The binder covers a largely hydrophobic surface on the target, an anti-sigma factor antagonist from Bacteroidota. This surface is built mainly from helix residues (S64, L67, N68, I71, S92, Q95, L96, V99, T100, L102 and V105), with Y61, M62, N63 and K101 contributed by loops. The given sequence may be a single domain of the protein. All structures and binding outcomes described here were computed; none was measured.

The target sequence was: MTETDRPMFDLAVSNGPNWKVFHLKGRLMDQQQADRLMGTLDNELTGDHNTVVLDMGELQYMNSTGLNILINVLTKTRNAGGDTLIAAVSHSVRQLFVVTKLDTVFTITPTVDEAVAKLSA

The binder was a nanobody of 121 residues, numbered sequentially along the chain. The starting sequence, which served as the first parent sequence, was: QVQLVESGGGLVQAGDSLRLSCAASGLTLSDNVVGWFRQAPGREREFVASIVGGGFTIYGTDSVKGRFAISRDNAKNTMYLQMNSLKPEDTAVYYCAAFEFGDDDDKYKYWGQGTQVTVSS

The two are predicted to dock like this:
Amino acid sequence: MTETDRPMFDLAVSNGPNWKVFHLKGRLMDQQQADRLMGTLDNELTGDHNTVVLDMGELQYMNSTGLNILINVLTKTRNAGGDTLIAAVSHSVRQLFVVTKLDTVFTITPTVDEAVAKLSA
Amino acid sequence: QVQLVESGGGLVQAGDSLRLSCAASGLTLSDNVVGWFRQAPGREREFVASIVGGGFTIYGTDSVKGRFAISRDNAKNTMYLQMNSLKPEDTAVYYCAAFEFGDDDDKYKYWGQGTQVTVSS
């Protein structure tokens, strides 16, 4: 639960030494929300910060539009020489990755700390 | 009510091509995760390919990748599987299937009746 019945999509950014953490919250369902995420990526992606960890711990739901934008994020980070890691995905959201076999495409970790550990090694 | 209807199967020789079609009604393919599965006699059902979001494709095994191509025609609400360089081991009943967003199940919900593909050596 969030404090509201139908929380909108929200996004916060944390910095690492050579990566960014995008904290996704609420529901990622429509093109306007997808455009906000991609716009944030365009602003945050630099030569020194070309890897993104998507913290999905507070993302309660996404649909096919949401999956598509995550694929676009992955593509853009890999084209920049980096990567996109998925962290803290809920059971229900993880089922979307499993059903689509996108769990074979993304690096998925149980926690943000584990994703960051992979990048710090 | 949701219906998925496969067509395009048949008997062919090794090295030939076939194109399978999956016409959908009661469900918009572009709003859902859709894919192809196959089942050979005495074997478990096997994932072949899926298409998600705006057209991102995933393939099940290396032996399928590069020979098979999944596609979707949104105007016709129809999914295709182009199968090239067919081998006897591709012999199976081919099913189209759809996973509806909003489900908390880890399985595809809607299935067609299947179309037989037989590849003789």
């Amino acid at each position: 639960m969030t404090e509201t019945d139908r929380p909108m999509f929200d996004l916060a950014v944390s910095n690492g030494p050579n990566w960014k953490v995008f904290h996704l919250k609420g529901r990622l369902m429509d093109q306007q929300q997808a455009d906000r995420l991609m716009g944030t990526l365009d602003n945050e992606l630099t030569g020194d910060h070309n890897t993104v960890v998507l913290d999905m711990g507070e993302l309660q739901y996404m649909n096919s539009t949401g999956l598509n934008i995550l694929i676009n994020v992955l593509t853009k980070t890999r084209n920049a020489g980096g990567d996109t890691l998925i962290a803290a995905v809920s059971h229900s959201v993880r089922q979307l990755f499993v059903v689509t076999k996108l769990d074979t495409v993304f690096t998925i970790t149980p926690t943000v700390d584990e994703a960051v550990a992979k990048l710090s090694a | 009510q949701v219906q998925l209807v496969e067509s395009g199967g048949g008997l062919v020789q090794a090295g030939d091509s076939l194109r399978l079609s999956c016409a959908a009604s009661g469900l918009t393919l572009s709003d859902n995760v859709v894919g192809w599965f196959r089942q050979a006699p005495g074997r478990e059902r096997e994932f072949v390919a899926s298409i998600v979001g705006g057209g991102f494709t995933i393939y099940g095994t290396d032996s399928v990748k590069g020979r098979f191509a999944i596609s979707r025609d949104n105007a016709k609400n129809t999914m295709y599987l182009q199968m090239n360089s067919l081998k006897p081991e591709d012999t199976a009943v081919y099913y189209c299937a759809a996973f509806e967003f909003g489900d908390d199940d880890d399985k595809y919900k809607y299935w067609g009746q299947g179309t037989q593909v037989t590849v003789s050596s």

In its modelled complex, binder F99 and F101 (CDR3) lay against target L96, with F99 also reaching V99 and F101 reaching N63, S64 and L67. Binder V52 and F56 (CDR2) covered target I71, and F56 also met L102. Binder I58 (CDR2) sat on target K101 and L102, and framework F47 on K101. Binder V33 (CDR1) met T100, D106 (CDR3) met Q95, and Y108 (CDR3) met V99.

## Trial 1: G53D/F56S/Y108L

G53D/F56S/Y108L vs. the parent sequence (predicted binding): advantage to the parent sequence. In the parent, binder F56 covered target I71 and L102, Y108 covered V99, and G53 made only marginal contact with N68. The variant's complex was not modelled reliably, so its contacts cannot be read. Two aromatic side chains were lost together, one of them to small, polar serine, which may have cost hydrophobic contact; the trial cannot apportion the effect among the three mutations. The parent sequence was retained.

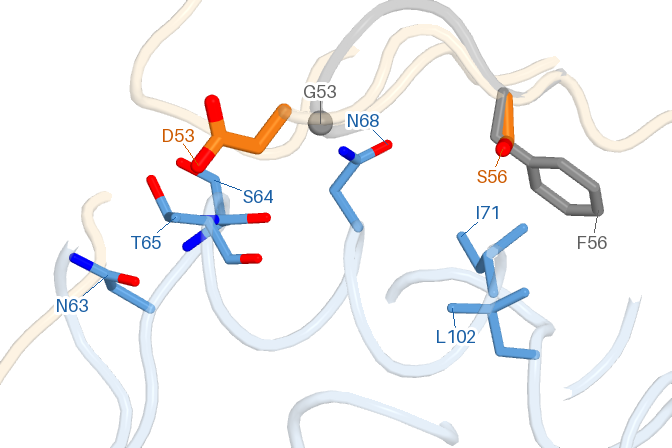
Close-up of G53D and F56S, with the variant laid onto the earlier design's pose; old side chains are gray, new ones orange, and target residues, including N68, I71 and L102, blue. Throughout, dashed lines are the polar contacts of just the one model drawn; the discussion ignores those that don't recur across predictions.

## Trial 2: I58L

Benchmarked against the parent sequence, the I58L variant ranked lower for predicted binding. Binder I58, in CDR2, had rested on target K101 and L102. With leucine there, the model gave no dependable placement of the nanobody. Leucine is as hydrophobic as isoleucine and equal in size, so the difference probably lies in side-chain shape. The parent sequence was unchanged.

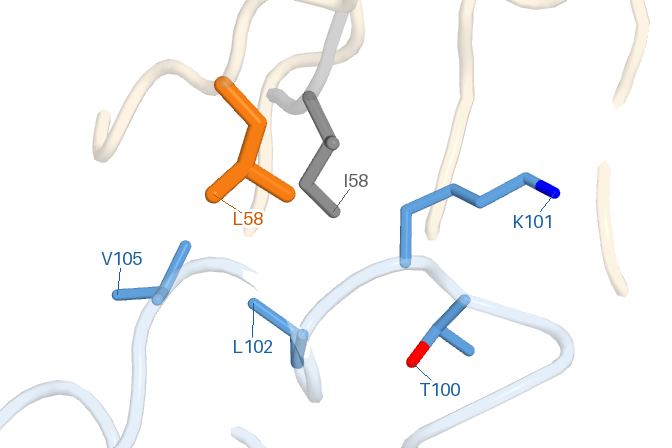
Close-up of I58L, with target residues T100, K101, L102 and V105 drawn.

## Trial 3: D105H

In silico, D105H should raise affinity for the target. Binder residue 105 lies in CDR3, within a run of four aspartates. Neither the aspartate nor the histidine held a steady contact with the target, so the contacts do not explain the gain. The mutation did remove one negative charge from a crowded acidic stretch, but any link to binding is conjecture. D105H was carried forward into the parent sequence.

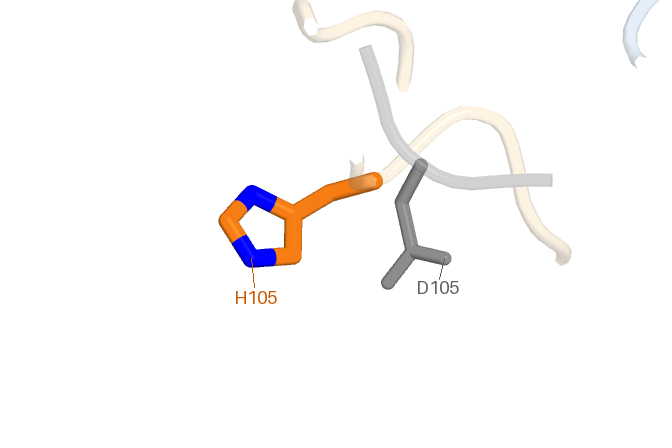
Close-up of D105H, with the old binder laid onto the new pose and no target residue near enough to be drawn.

## Trial 4: F101L

The F101L change was predicted to hurt binding. Binder F101, in CDR3, had covered target N63, S64, L67 and L96. Leucine kept N63, S64 and L96 but lost L67. Elsewhere, the side chain of binder Y108 gained a hydrogen bond to the backbone of target V99, which evidently did not compensate. The likely reason is that leucine, smaller and not aromatic, filled less of this hydrophobic site. The parent sequence was retained.

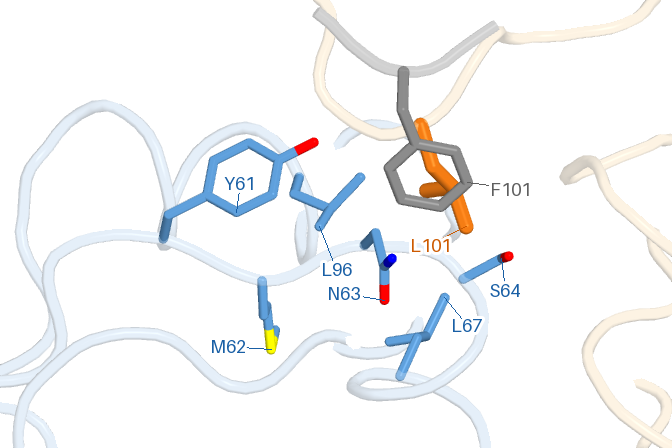
Close-up of F101L, with target residues Y61, M62, N63, S64, L67 and L96 drawn.

## Trial 5: I58V

Once the I58V variant was adopted, the binder was predicted to bind the target more loosely. In the current parent, binder I58 reached target K101, L102 and V105. Valine left only marginal contact with K101 and L102, and none with V105. Valine is one carbon shorter than isoleucine, which probably left the site underfilled. The parent sequence was not altered.

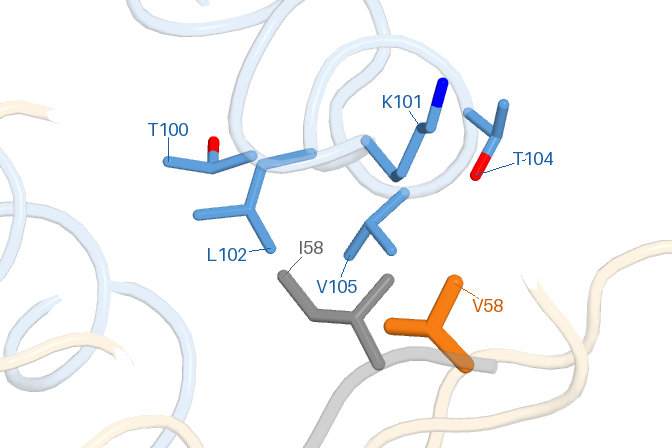
Close-up of I58V, with target residues T100, K101, L102, T104 and V105 drawn.

## Trial 6: G102L

The model indicated that G102L weakens the interface with the target. Binder G102, in CDR3 beside F101, had made only slight contact with target Y61. The leucine variant gave no trustworthy complex from which to read new contacts. A bulky side chain may be poorly accommodated where glycine had none. The parent sequence kept its glycine.

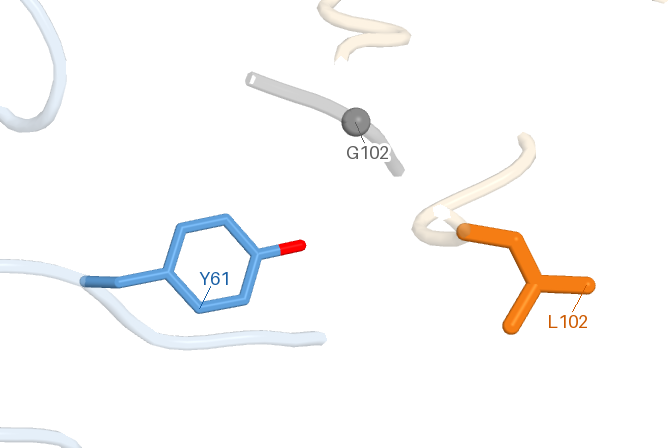
Close-up of G102L, with the variant laid onto the earlier design's pose and target residue Y61 drawn.

## Trial 7: G53D/G102L/D106Y

G53D/G102L/D106Y vs. the parent sequence (predicted binding): advantage to the variant. Binder D106, in CDR3, had touched only target L96. Tyrosine there covered Y61, S92, Q95 and L96, and its side chain formed a hydrogen bond to the backbone of M62. Binder D53, in CDR2, now lay against S64, whereas G53 had barely met N68. L102 had no steady contact with the target. The broad new contact of Y106, a large aromatic residue that can also hydrogen bond, is a plausible source of the gain, but the three mutations were not separated here. All three entered the parent sequence.

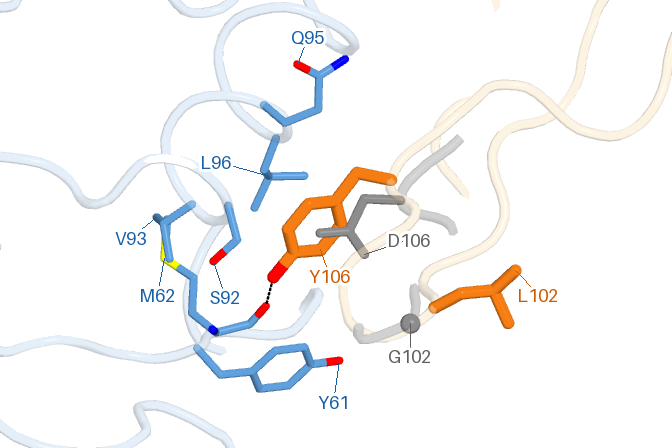
Close-up of G102L and D106Y, with target residues Y61, M62, S92, V93, Q95 and L96 drawn.

## Trial 8: F56D

Benchmarked against the parent sequence, the F56D variant ranked far lower for predicted binding. Binder F56 had covered target I71, L102 and V105, all hydrophobic. With aspartate, the complex could not be placed with any assurance. A negative charge is probably costly to bury against such a surface, and the aromatic ring was lost as well. The parent sequence kept F56.

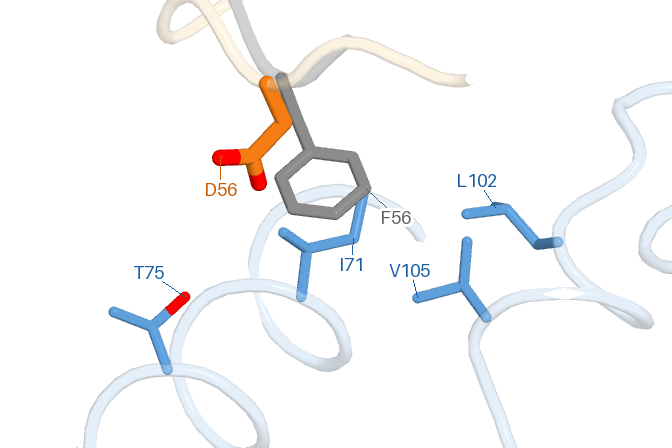
Close-up of F56D, with the variant laid onto the earlier design's pose and target residues I71, T75, L102 and V105 drawn.

## Trial 9: Y106R

In silico, Y106R should sharply lower affinity for the target. Binder Y106 had lain against target Y61, S92, Q95 and L96, with its side chain hydrogen bonded to the backbone of M62. The arginine variant yielded no reliable pose. Arginine is also large and can hydrogen bond, so the loss may reflect its positive charge and missing aromatic ring. The parent sequence kept Y106.

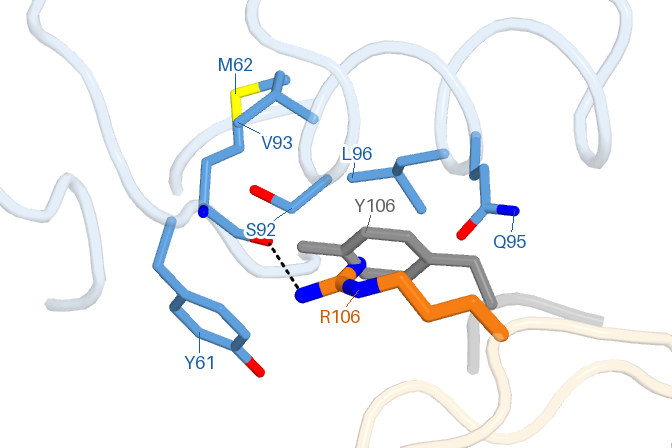
Close-up of Y106R, with target residues Y61, M62, S92, V93, Q95 and L96 drawn.

## Trial 10: L102G

The L102G change was predicted to help binding. Binder L102 had held no steady contact with the target. Glycine's backbone formed a hydrogen bond to target Y61, and binder F99 additionally reached T100. Removing the bulky side chain may have let the loop sit closer. The parent sequence returned to glycine here, while D53 and Y106 stayed.

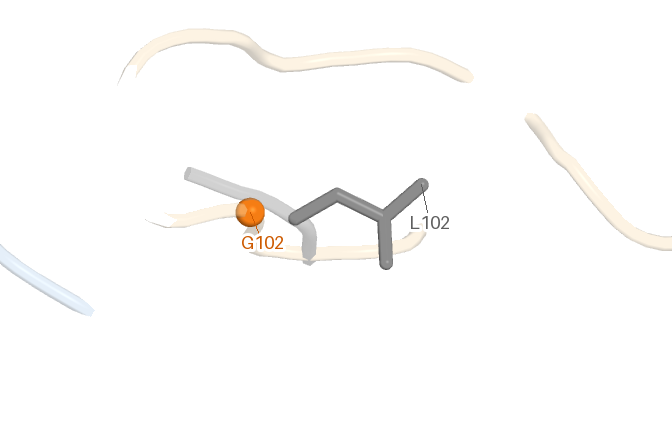
Close-up of L102G, with no target residue near enough to be drawn.

## Trial 11: D53G

Once the D53G variant was adopted, the binder was predicted to bind the target as before. Binder D53 had contacted target S64 and hydrogen bonded to it. Glycine, lacking a side chain, made only marginal contact with N68, while binder V33 settled more firmly on T100. That shift may have offset the lost hydrogen bond. The parent sequence kept D53.

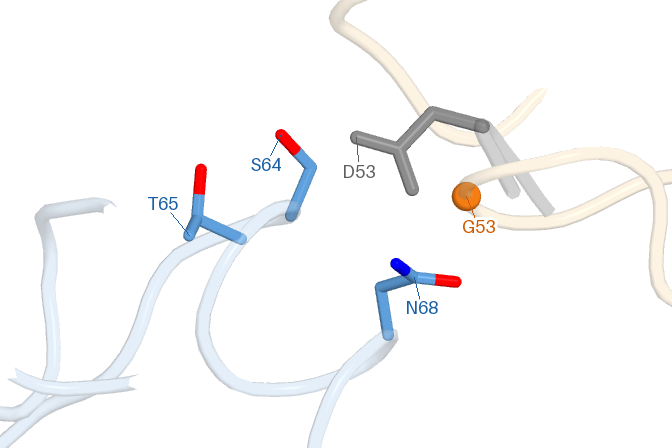
Close-up of D53G, with target residues S64, T65 and N68 drawn.

## Trial 12: V33M

The model indicated that V33M strengthens the interface with the target. Binder V33, in CDR1, had made only slight contact with target L67 and T100. Methionine lay firmly against T100. Its longer hydrophobic side chain probably reached the target better than valine's. V33M was carried forward into the parent sequence.

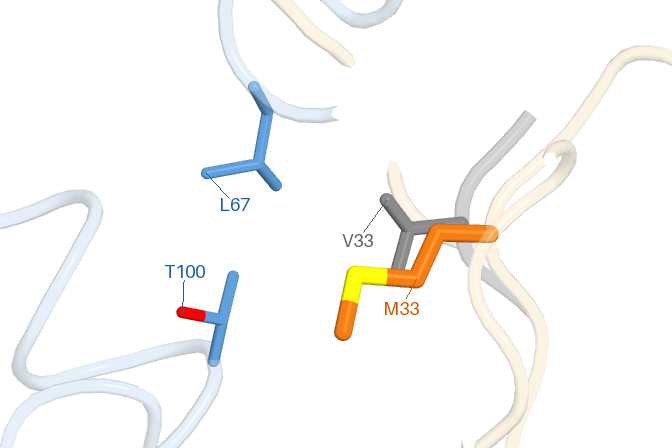
Close-up of V33M, with target residues L67 and T100 drawn.

## Trial 13: D104V

D104V vs. the parent sequence (predicted binding): advantage to the parent sequence. Binder D104, in CDR3, had no steady contact with the target, and valine gained only a marginal one with Q95. The contacts do not account for the loss. Like D105H, this mutation removed a negative charge from the acidic stretch, yet the prediction went the other way, so charge removal alone is not a dependable rule. The parent sequence was retained.

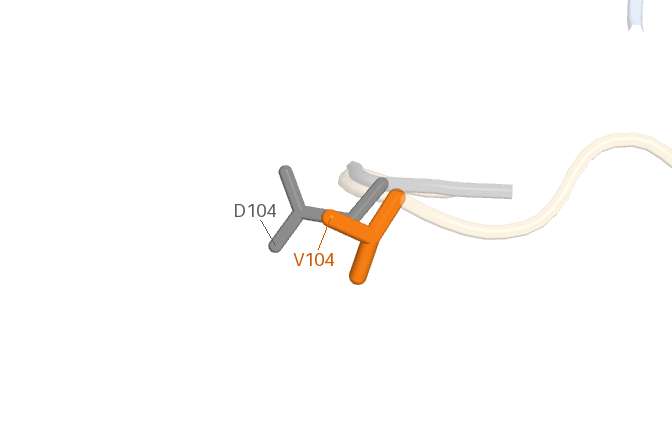
Close-up of D104V, with no target residue near enough to be drawn.

## Trial 14: F99W

Benchmarked against the parent sequence, the F99W variant ranked far lower for predicted binding. Binder F99, in CDR3, had covered target L96, V99 and T100. With tryptophan, no credible arrangement of the complex emerged. Tryptophan is aromatic and hydrophobic too, so its greater bulk is the likelier problem. The parent sequence kept F99.

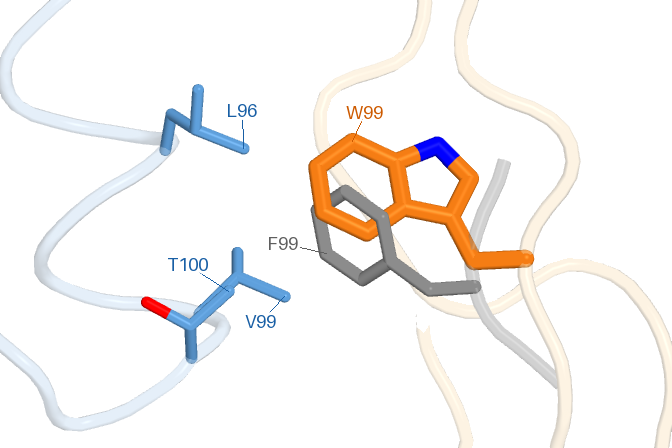
Close-up of F99W, with target residues L96, V99 and T100 drawn.

## Trial 15: F99I

In silico, F99I should greatly lower affinity for the target. Phenylalanine's contacts with target L96, V99 and T100 shrank to a marginal touch on V99 and T100. The backbone hydrogen bond from binder G54 to target N68 also disappeared. Isoleucine is hydrophobic but smaller and not aromatic, and probably filled the site poorly. The parent sequence again kept F99.

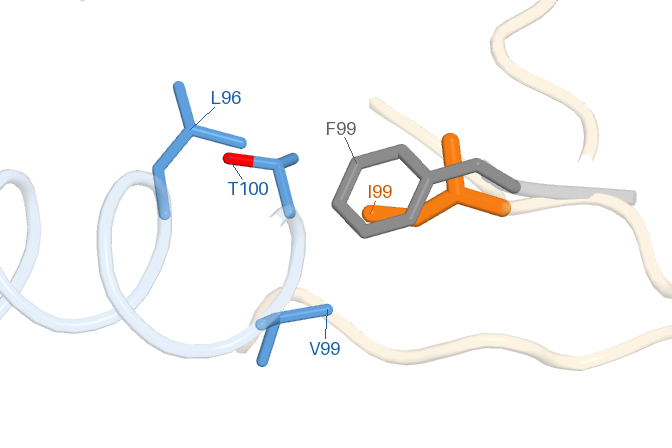
Close-up of F99I, with target residues L96, V99 and T100 drawn.

## Final design and what the target wants

The best design was the parent sequence from trial 12, which differs from the start by V33M, G53D, D105H and D106Y. It was predicted to bind far better than the starting sequence, and its modelled interface carries moderate confidence. Its sequence was: QVQLVESGGGLVQAGDSLRLSCAASGLTLSDNMVGWFRQAPGREREFVASIVDGGFTIYGTDSVKGRFAISRDNAKNTMYLQMNSLKPEDTAVYYCAAFEFGDDHYKYKYWGQGTQVTVSS

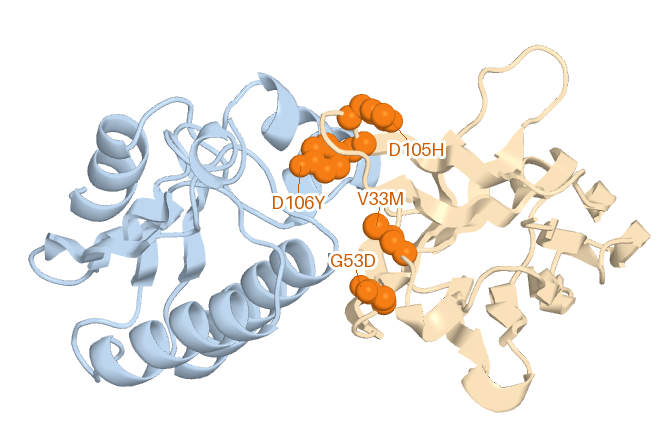
The whole final complex, with the target pale blue, the binder pale orange, and the side chains that differ from the start shown as orange spheres.

The predictions favor a binder that presents well-fitted hydrophobic side chains to this surface. Position 99 wants phenylalanine against target L96, V99 and T100: both larger tryptophan and smaller isoleucine ranked far lower. Position 101 also favors phenylalanine over leucine, across N63, S64, L67 and L96. In CDR2, position 58 favors isoleucine over leucine or valine, beside K101, L102 and V105. Position 56 should stay aromatic against I71 and V105; aspartate was strongly disfavored, and serine failed only in company with other mutations. At position 33, methionine was preferred to valine against T100.

At position 106, tyrosine suits the patch around Y61, M62, Q95 and L96, and was strongly preferred to arginine. Its advantage over aspartate is likely but was never isolated. Position 102 should remain glycine, since leucine was disfavored whether introduced or removed alone. Position 53 is tolerant: aspartate can hydrogen bond to the target, yet glycine was predicted to do equally well.

Positions 104 and 105 call for caution. Histidine was favored at 105 and valine disfavored at 104, without contacts that explain either. Above all, the predictions advise against placing charge at positions 56 and 106, against trimming the hydrophobic side chains at 58, 99 and 101, and against assuming that a bulkier residue will fill a site better.